The target is the MD-2-related lipid-recognition domain-containing protein from Entelegynae.

Target sequence: MIPTTSFLFLVVAAFSLAEAKKIEVLPCINNGGDVISVHVEPCDKEPCEIPKGTSAVISVKCISNVDAQKLRLSVWADLAGVELPYPGMKRDACKGKNITCPITKGQEINYVQNFEVRKFFPNVETKARFNLKTNDNQDKVVCCFRAPVKVVSAPDVKK

Starting minibinder sequence: DEELDEPFIEMFEKAIKAAERGEVSKEDLKELLIALMRLAEAPDAGKEERRRLFLELKEAASKVLDSKELRRLMKDFRYLIFN

Predicted complex (target, then binder):
Amino acid sequence: MIPTTSFLFLVVAAFSLAEAKKIEVLPCINNGGDVISVHVEPCDKEPCEIPKGTSAVISVKCISNVDAQKLRLSVWADLAGVELPYPGMKRDACKGKNITCPITKGQEINYVQNFEVRKFFPNVETKARFNLKTNDNQDKVVCCFRAPVKVVSAPDVKK
Amino acid sequence: DEELDEPFIEMFEKAIKAAERGEVSKEDLKELLIALMRLAEAPDAGKEERRRLFLELKEAASKVLDSKELRRLMKDFRYLIFN
């Protein structure tokens, strides 16, 4: 009885370590819109440690203060005071991100972005800036935030 | 593969450390990091495109790294890119 119960609790606890975590984010310098919440999976503690060569899922809830027919998402990483575009993401936010375009002023937006940390990146603590904007000539911010993250070495896969 | 990633990681780390020590301008750092990312993102690029990206990396890195480090790292990159 006791060994069986203990094994079950340990197994359940191990699986729970992979759950999404609501994180505290920083504002963008000029305008961030109304960001309600940001969740990162996997994330055990803040700043979220993301092993290079693995992916994380970012779920964002915000309220739009503008109307837009089309949206684009860009992600930027800060390295030693230089902000670089994060590669390999499709910018069209109306496809594959759980957003139905068009959007209207006052609408709650819940978007999802899968995001791979490439193996060629150094281990670094950085702030990833997620900038959702209208994809038109007005180029207005819908919501923007900076997420502190820590890039760590990949799990030992040689074993 | 890990062997393919090591020269990229090393160059990233050296460039960031040089910038933290005030030895390189933000503009030169940005140019180098962009060139490095472009090369890392082009494993399936054609031979001519890889050659262009390699030369761009070499030029950008010459503004950030000393000549000894540059020669060593670019030898590793040449081997990886053209073999």

All structures and binding effects described here are computed, and none has been measured.

## Variant 1: positions 26 and 33

With p.Lys26Thr/p.Leu33Thr, the binder is predicted to bind more weakly than the starting design, which remains the template for further edits. In binder helix 2, Lys26 rests against target Val82, and Leu33 against target Leu79 and Leu84. The variant cannot be placed reliably on the target. Threonine is shorter and less suited to a helix, so either edit could loosen the fit to this hydrophobic strand surface.

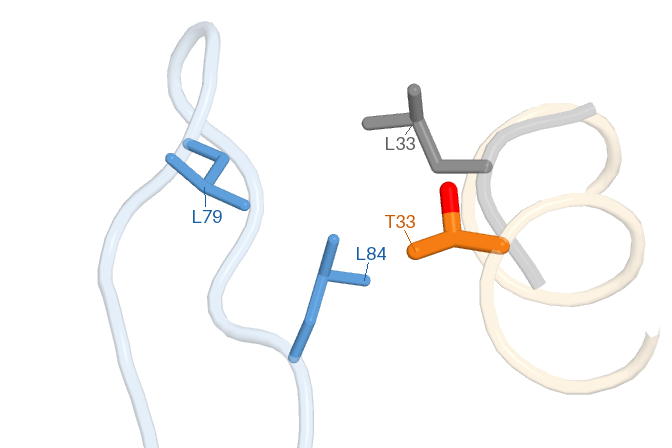
Binder edit p.Leu33Thr, with the old side chain in gray, the new one in orange, and target Leu79 and Leu84 in blue. Only one of the repeated predictions is pictured each time, with dashes for its possible hydrogen bonds; the discussion ignores those that don't recur across predictions.

## Variant 2: position 33

For p.Leu33Asn, the predicted effect on binding is neutral, and the template keeps Leu33. Asn33 gives up target Leu79, lies against target Leu84 and Pro85, and hydrogen-bonds to the backbone of target Glu83. The binder also sits differently, so the result does not show that a polar residue suits the original arrangement.

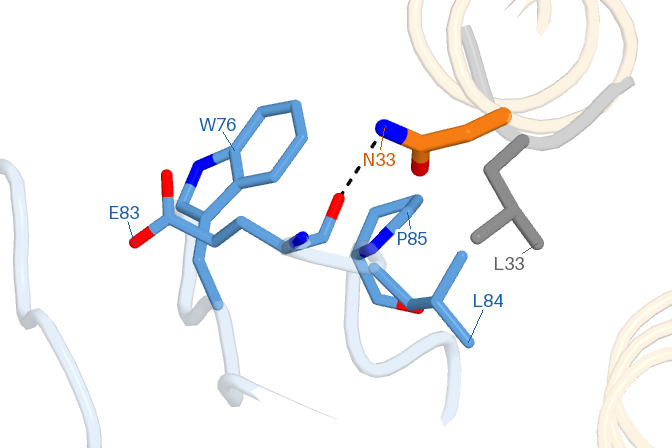
Edit p.Leu33Asn near target Trp76, Glu83, Leu84 and Pro85, with the old binder laid onto the new pose.

## Variant 3: positions 7 and 33

If p.Pro7Val/p.Leu33Phe were made, binding would be expected to improve greatly, and this variant becomes the template. Binder Phe33 keeps the leucine's contacts with target Leu79 and Leu84 and adds Val82, suggesting that the ring covers this nonpolar patch more fully. Binder position 7 makes no lasting target contact before or after, though removing proline may steady helix 1. The two contributions are not separated.

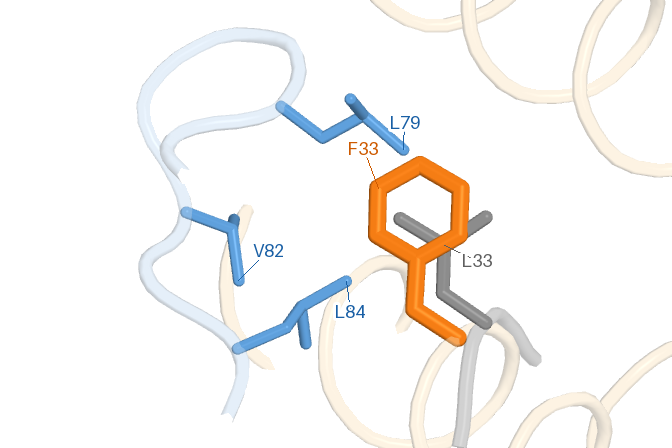
Edit p.Leu33Phe beside target Leu79, Val82 and Leu84.

## Variant 4: positions 9 and 70

What p.Ile9Pro/p.Leu70Ala does is sharply reduce predicted binding, so neither edit is kept. In the template, Ile9 meets target Phe120, while Leu70 in helix 4 has no persistent target contact. No dependable complex emerges for the variant. Proline may distort helix 1, and the smaller alanine may weaken the binder's internal packing.

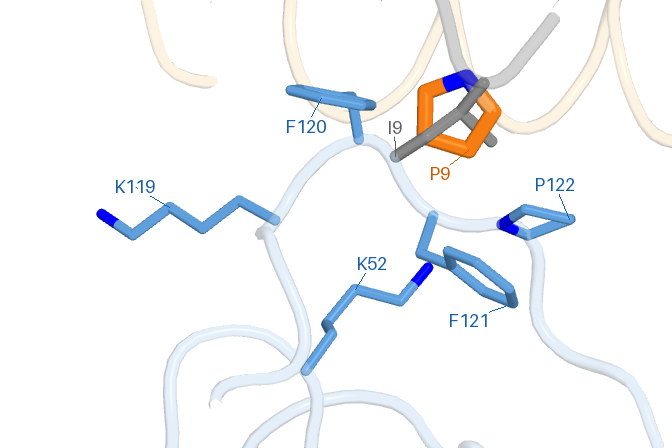
Edit p.Ile9Pro with target Lys52, Lys119, Phe120, Phe121 and Pro122.

## Variant 5: positions 12 and 16

The p.Phe12Met/p.Ile16Pro variant, set against the template, is modelled as a much weaker binder and is dropped. Both positions lie in binder helix 1, where Phe12 touches target Leu79, Phe120 and Pro122, and Ile16 touches target Ala80. The variant's placement is uncertain. Losing a ring that spans the target's strand and loop could be costly, as could a proline within the helix.

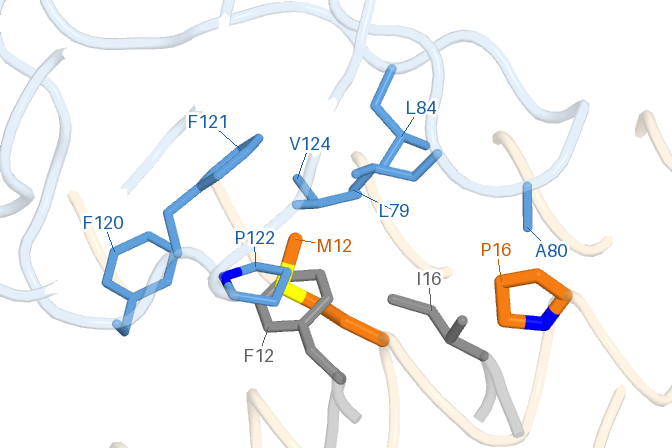
Edits p.Phe12Met/p.Ile16Pro among target residues including Leu79, Ala80, Phe120 and Pro122.

## Variant 6: positions 8 and 12

Compared with the template, p.Phe8Asp/p.Phe12Tyr is predicted to reduce affinity greatly, and it is not adopted. Both binder phenylalanines lie against target Phe120, and without them no clear binding position is found. Aspartate brings a charge to a nonpolar contact, while tyrosine adds a hydroxyl that may lack a partner. Either could account for the loss.

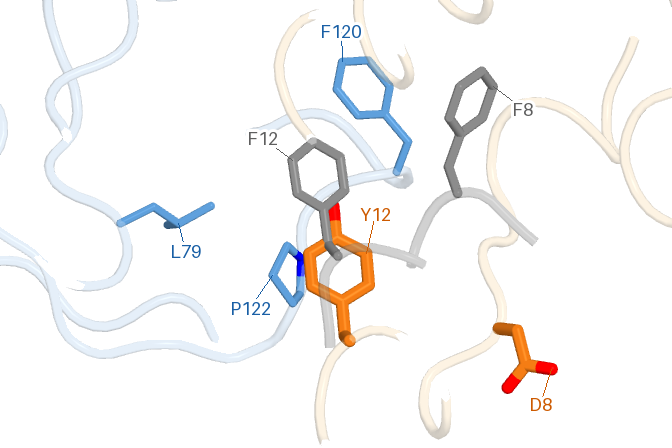
Edits p.Phe8Asp/p.Phe12Tyr laid onto the template's pose, with target Leu79, Phe120 and Pro122.

## Variant 7: positions 33 and 45

With p.Phe33Leu/p.Ala45Gly, the binder is computed to bind far more weakly, and the template stands. The ring covering target Leu79, Val82 and Leu84 is gone, and the modelled complex becomes unreliable. Because binder Val7 is still present, this hints that Phe33 matters in variant 3. However, glycine could also loosen the binder loop at position 45, where alanine has no stable target contact.

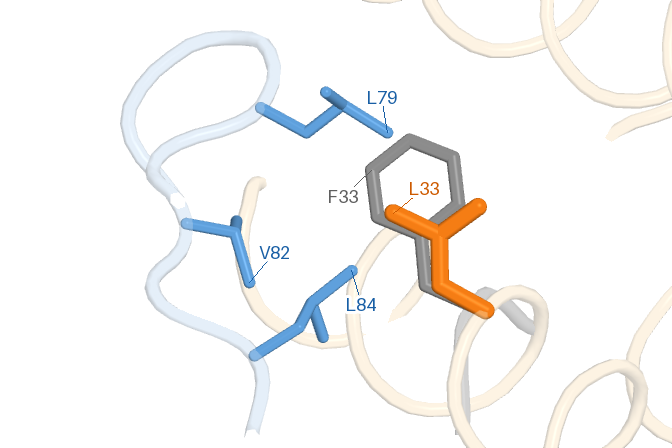
Edit p.Phe33Leu laid onto the template's pose, with target Leu79, Val82 and Leu84.

## Variant 8: positions 16 and 33

For p.Ile16Ser/p.Phe33Val, the computed effect on binding is strongly unfavorable, so the template is unchanged. Both edits shrink binder side chains facing the same region: Ile16 at target Ala80, and Phe33 at target Leu79, Val82 and Leu84. The variant has no well-defined placement, plausibly because too little nonpolar surface now reaches that patch.

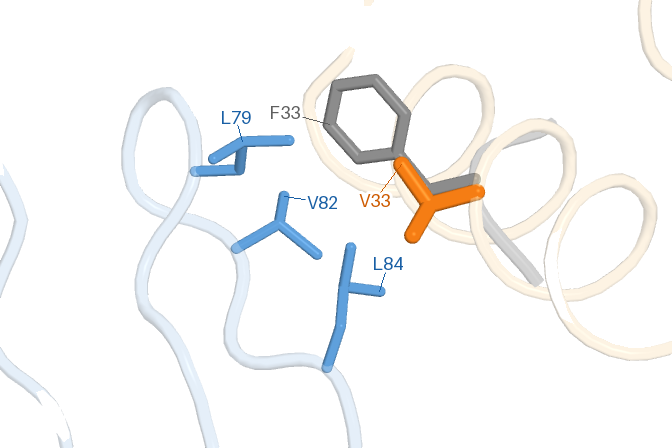
Edit p.Phe33Val overlaid on the template's pose, beside target Leu79, Val82 and Leu84.

## Variant 9: positions 30 and 41

If p.Lys30Ile/p.Glu41Leu were made, binding would be expected to suffer severely, and neither edit goes forward. In binder helix 2, Lys30 leans on target Val82 and Glu41 on target Pro87. Hydrophobic replacements look reasonable for such partners, yet the variant yields no trustworthy complex. The contacts do not explain this loss.

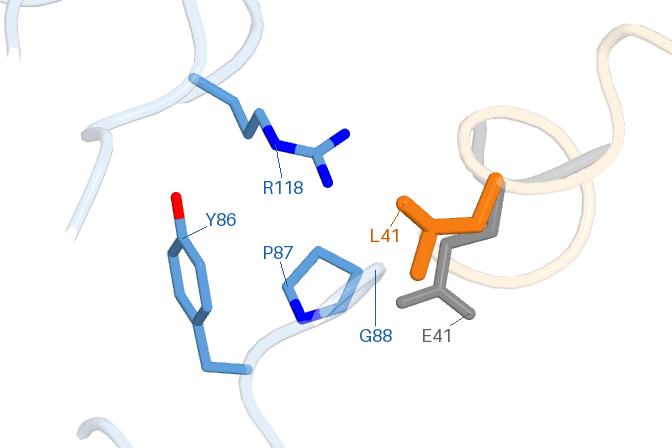
Edit p.Glu41Leu laid onto the template's pose, with target Tyr86, Pro87, Gly88 and Arg118.

## Variant 10: positions 19 and 41

The effect of p.Ala19Met/p.Glu41Gln is a steep fall in predicted binding, and the pair is set aside. Binder Ala19 in helix 1 only grazes target Ala80, while binder Glu41 contacts target Pro87. Methionine might crowd the interface edge, or the glutamate's charge might matter, since it pairs with target Arg118 in the starting design. The variant's position is too uncertain to tell.

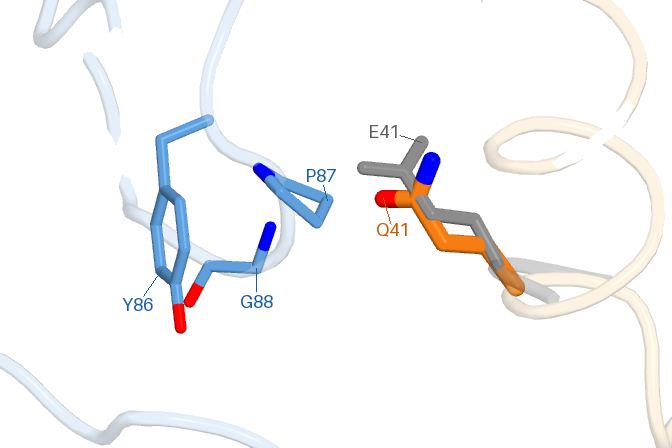
Edit p.Glu41Gln near target Tyr86, Pro87 and Gly88.

## Variant 11: positions 9 and 33

The p.Ile9Val/p.Phe33Tyr variant is predicted to be a far weaker binder than the template, which stays. Binder Val9 still meets target Phe120. Binder Tyr33 keeps target Leu84 but leaves Leu79 and Val82 for Pro85, hydrogen-bonding to its backbone.

Elsewhere, binder Phe12, Ile16 and Lys30 lose target Phe120, Ala80 and Val82, respectively, while binder Glu13 and Glu20 gain target Pro122 and Ala80. The hydroxyl may draw the ring off its patch and shift the interface, although the valine could contribute too.

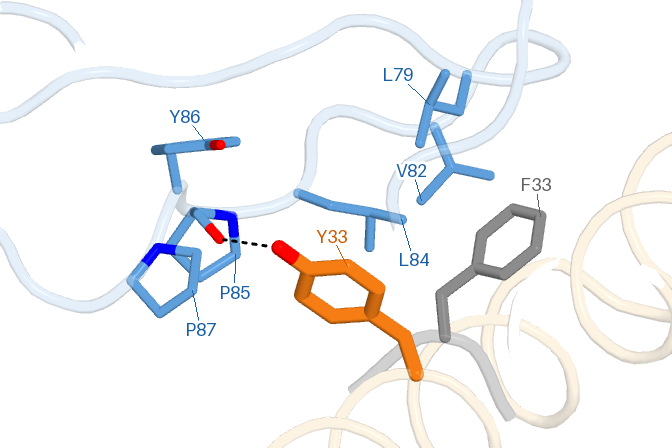
Edit p.Phe33Tyr among target residues including Leu79, Val82, Leu84 and Pro85.

## Variant 12: position 41

Compared with the template, p.Glu41Met is predicted to enhance affinity, and it is carried forward. Where the glutamate contacts only target Pro87, Met41 also reaches target Arg118 and Phe120. A flexible, uncharged chain probably fits well between the two rings and the arginine's aliphatic stem. The gain belongs to this single edit, and comes even though binder Phe12 loses contact with target Phe120.

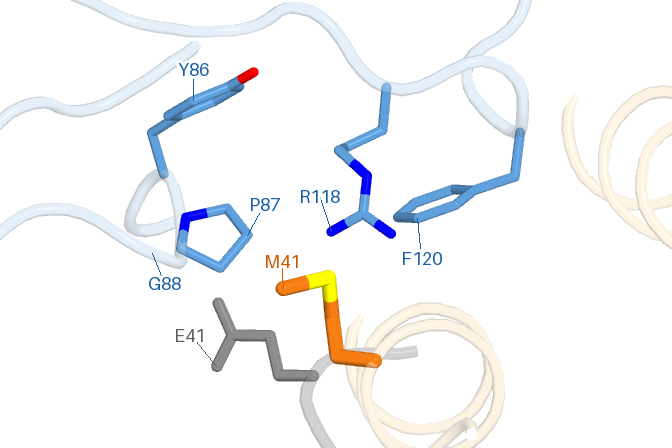
Edit p.Glu41Met with target Tyr86, Pro87, Gly88, Arg118 and Phe120.

## Variant 13: position 34

With p.Ile34Glu, the binder is predicted to bind about as strongly as the template, which retains Ile34. Either side chain at this helix 2 position only brushes target Leu84. The position probably lies at the rim of the interface, where a charge can stay in water.

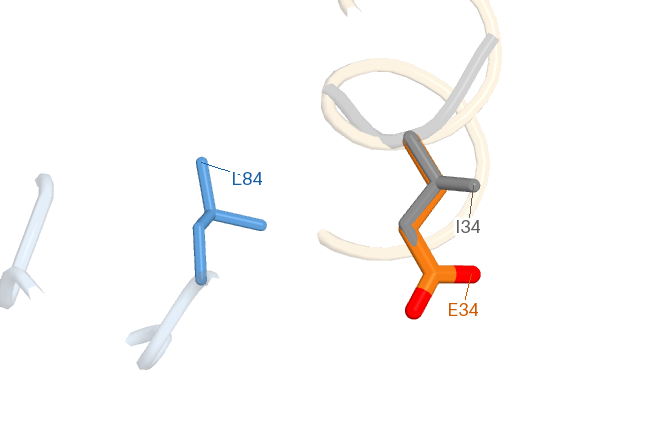
Edit p.Ile34Glu beside target Leu84.

## Variant 14: positions 8 and 29

For p.Phe8Leu/p.Leu29Lys, the binding prediction is strongly unfavorable, and both edits are discarded. Binder Phe8 sits against target Phe120 and binder Leu29 against target Val82, but their replacements cannot be located with confidence. Leucine gives up an aromatic contact, and lysine brings charge toward the hydrophobic strand patch. Either may be responsible.

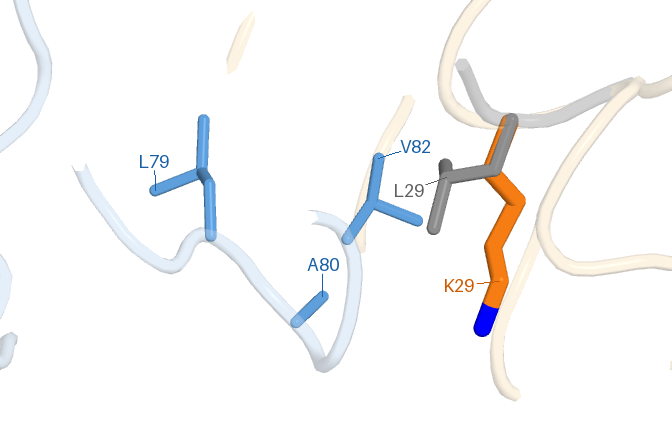
Edit p.Leu29Lys laid onto the template's pose, with target Leu79, Ala80 and Val82.

## Variant 15: positions 16 and 26

If p.Ile16Phe/p.Lys26Asn were made, predicted binding would be badly compromised, so the template holds. Binder Ile16 fits against target Leu79 and Ala80, and binder Lys26 against target Val82. The variant has no convincing bound arrangement. Phenylalanine may be too bulky here, or asparagine too short and polar to replace the lysine's hydrocarbon stem.

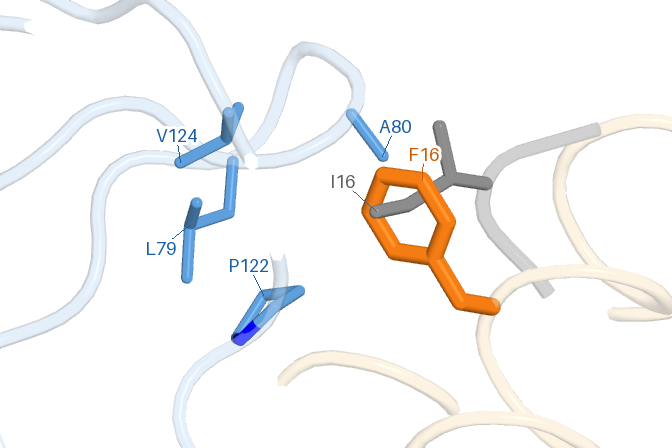
Edit p.Ile16Phe with target Leu79, Ala80, Pro122 and Val124.

## Variant 16: positions 33 and 41

What p.Phe33Lys/p.Met41Phe does is reduce modelled binding, and it is not retained. The binder adopts a different pose. Its residue 33 leaves target Leu79 and Leu84 for Phe120 and Pro122, close to the like charge of target Lys52. Its residue 41 keeps target Pro87 but trades Arg118 and Phe120 for Pro85. A poor match between lysine and the nonpolar patch may drive the move, though the new ring could as well.

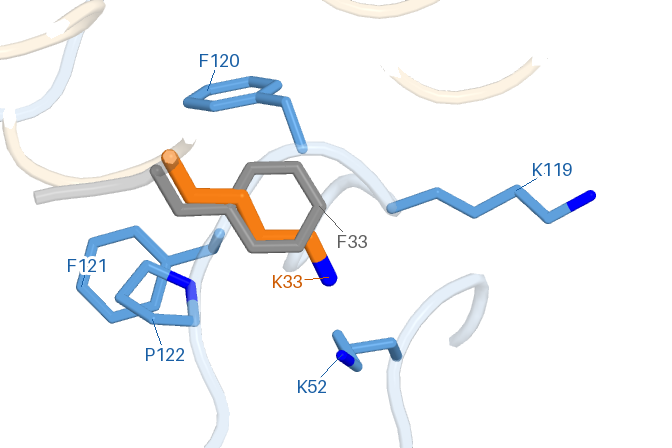
Edit p.Phe33Lys near target Lys52 and Lys119 through Pro122, with the old binder laid onto the new pose.

## Variant 17: positions 5 and 40

The p.Asp5Asn/p.Ala40Gly variant is computed to be a stronger binder than the template and replaces it. In binder helix 1, Asn5 keeps the aspartate's contact with target Lys119 and adds Phe120. In helix 2, Ala40 rests on that same ring, whereas Gly40 only skims it and target Arg118. Binder Phe12 also regains target Phe120. Removing the methyl group may let the ring settle toward helix 1, or the neutral amide may be a better neighbor for it. Neither edit is tested alone.

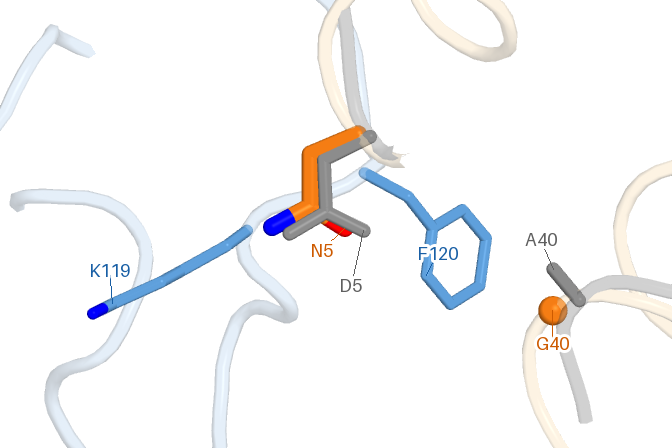
Edits p.Asp5Asn/p.Ala40Gly beside target Lys119 and Phe120.

## Variant 18: positions 9 and 13

Compared with the template, p.Ile9Pro/p.Glu13Asp is predicted to reduce affinity, and it is left out. Binder Pro9 keeps target Phe120 but loses Pro122, and binder Asp13 lacks the glutamate's light touch on that target proline. Binder Asn5 also parts from target Phe120. Shorter side chains and a disturbed helix 1 could both loosen the hold on this loop.

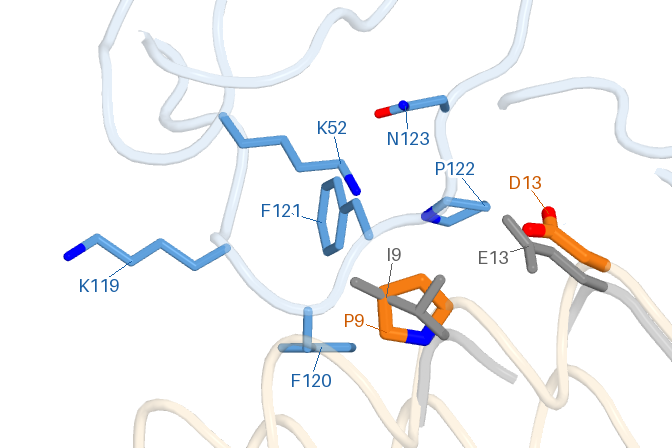
Edits p.Ile9Pro/p.Glu13Asp with target Lys52 and Lys119 through Asn123.

## The final design and the target's preferences

The best design is variant 17, which carries p.Asp5Asn/p.Pro7Val/p.Leu33Phe/p.Ala40Gly/p.Glu41Met. It is predicted to bind far better than the starting design, and its interface is modelled with confidence.

Final sequence: DEELNEVFIEMFEKAIKAAERGEVSKEDLKELFIALMRLGMAPDAGKEERRRLFLELKEAASKVLDSKELRRLMKDFRYLIFN

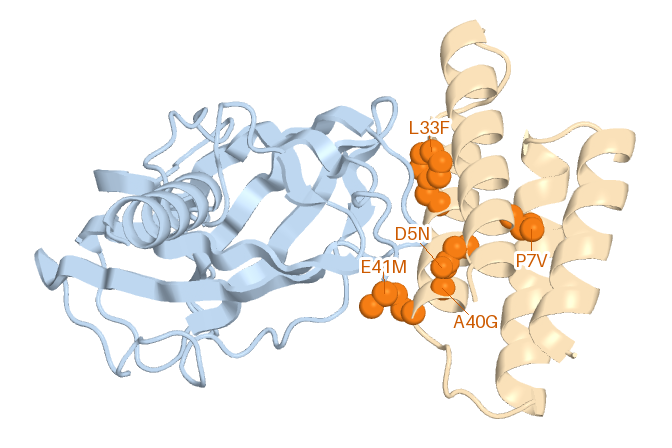
The whole final complex, with the target in pale blue, the binder in pale orange, and side chains that differ from the start as orange spheres.

The predictions favor a largely nonpolar face on two helices, covering both the target's Leu79 to Leu84 patch and its loop around Phe120. At the patch, they favor phenylalanine at binder position 33, supported by aliphatic Ile16 and Leu29, with binder Lys26 and Lys30 lying against target Val82. Every variant that replaces Phe33 fares worse, though each carries a second edit.

Around target Phe120, they favor aromatic binder residues at 8 and 12, isoleucine at 9, and flexible methionines at 37 and 41, which also reach target Pro87. Met41 is the only gain traced to a single edit, while Met37 is supported by its contacts alone. Neutral Asn5 and small Gly40 are favored as a pair, and binder position 34 tolerates a negative charge.

Largely on the evidence of paired edits, the predictions argue against proline in helix 1, charge at binder positions 8, 29 and 33, hydroxyls on the rings at 12 and 33, and marked size changes at 16. Added hydrophobicity is not enough in itself: the favored side chains appear to extend the packing while leaving the binder seated on both target surfaces.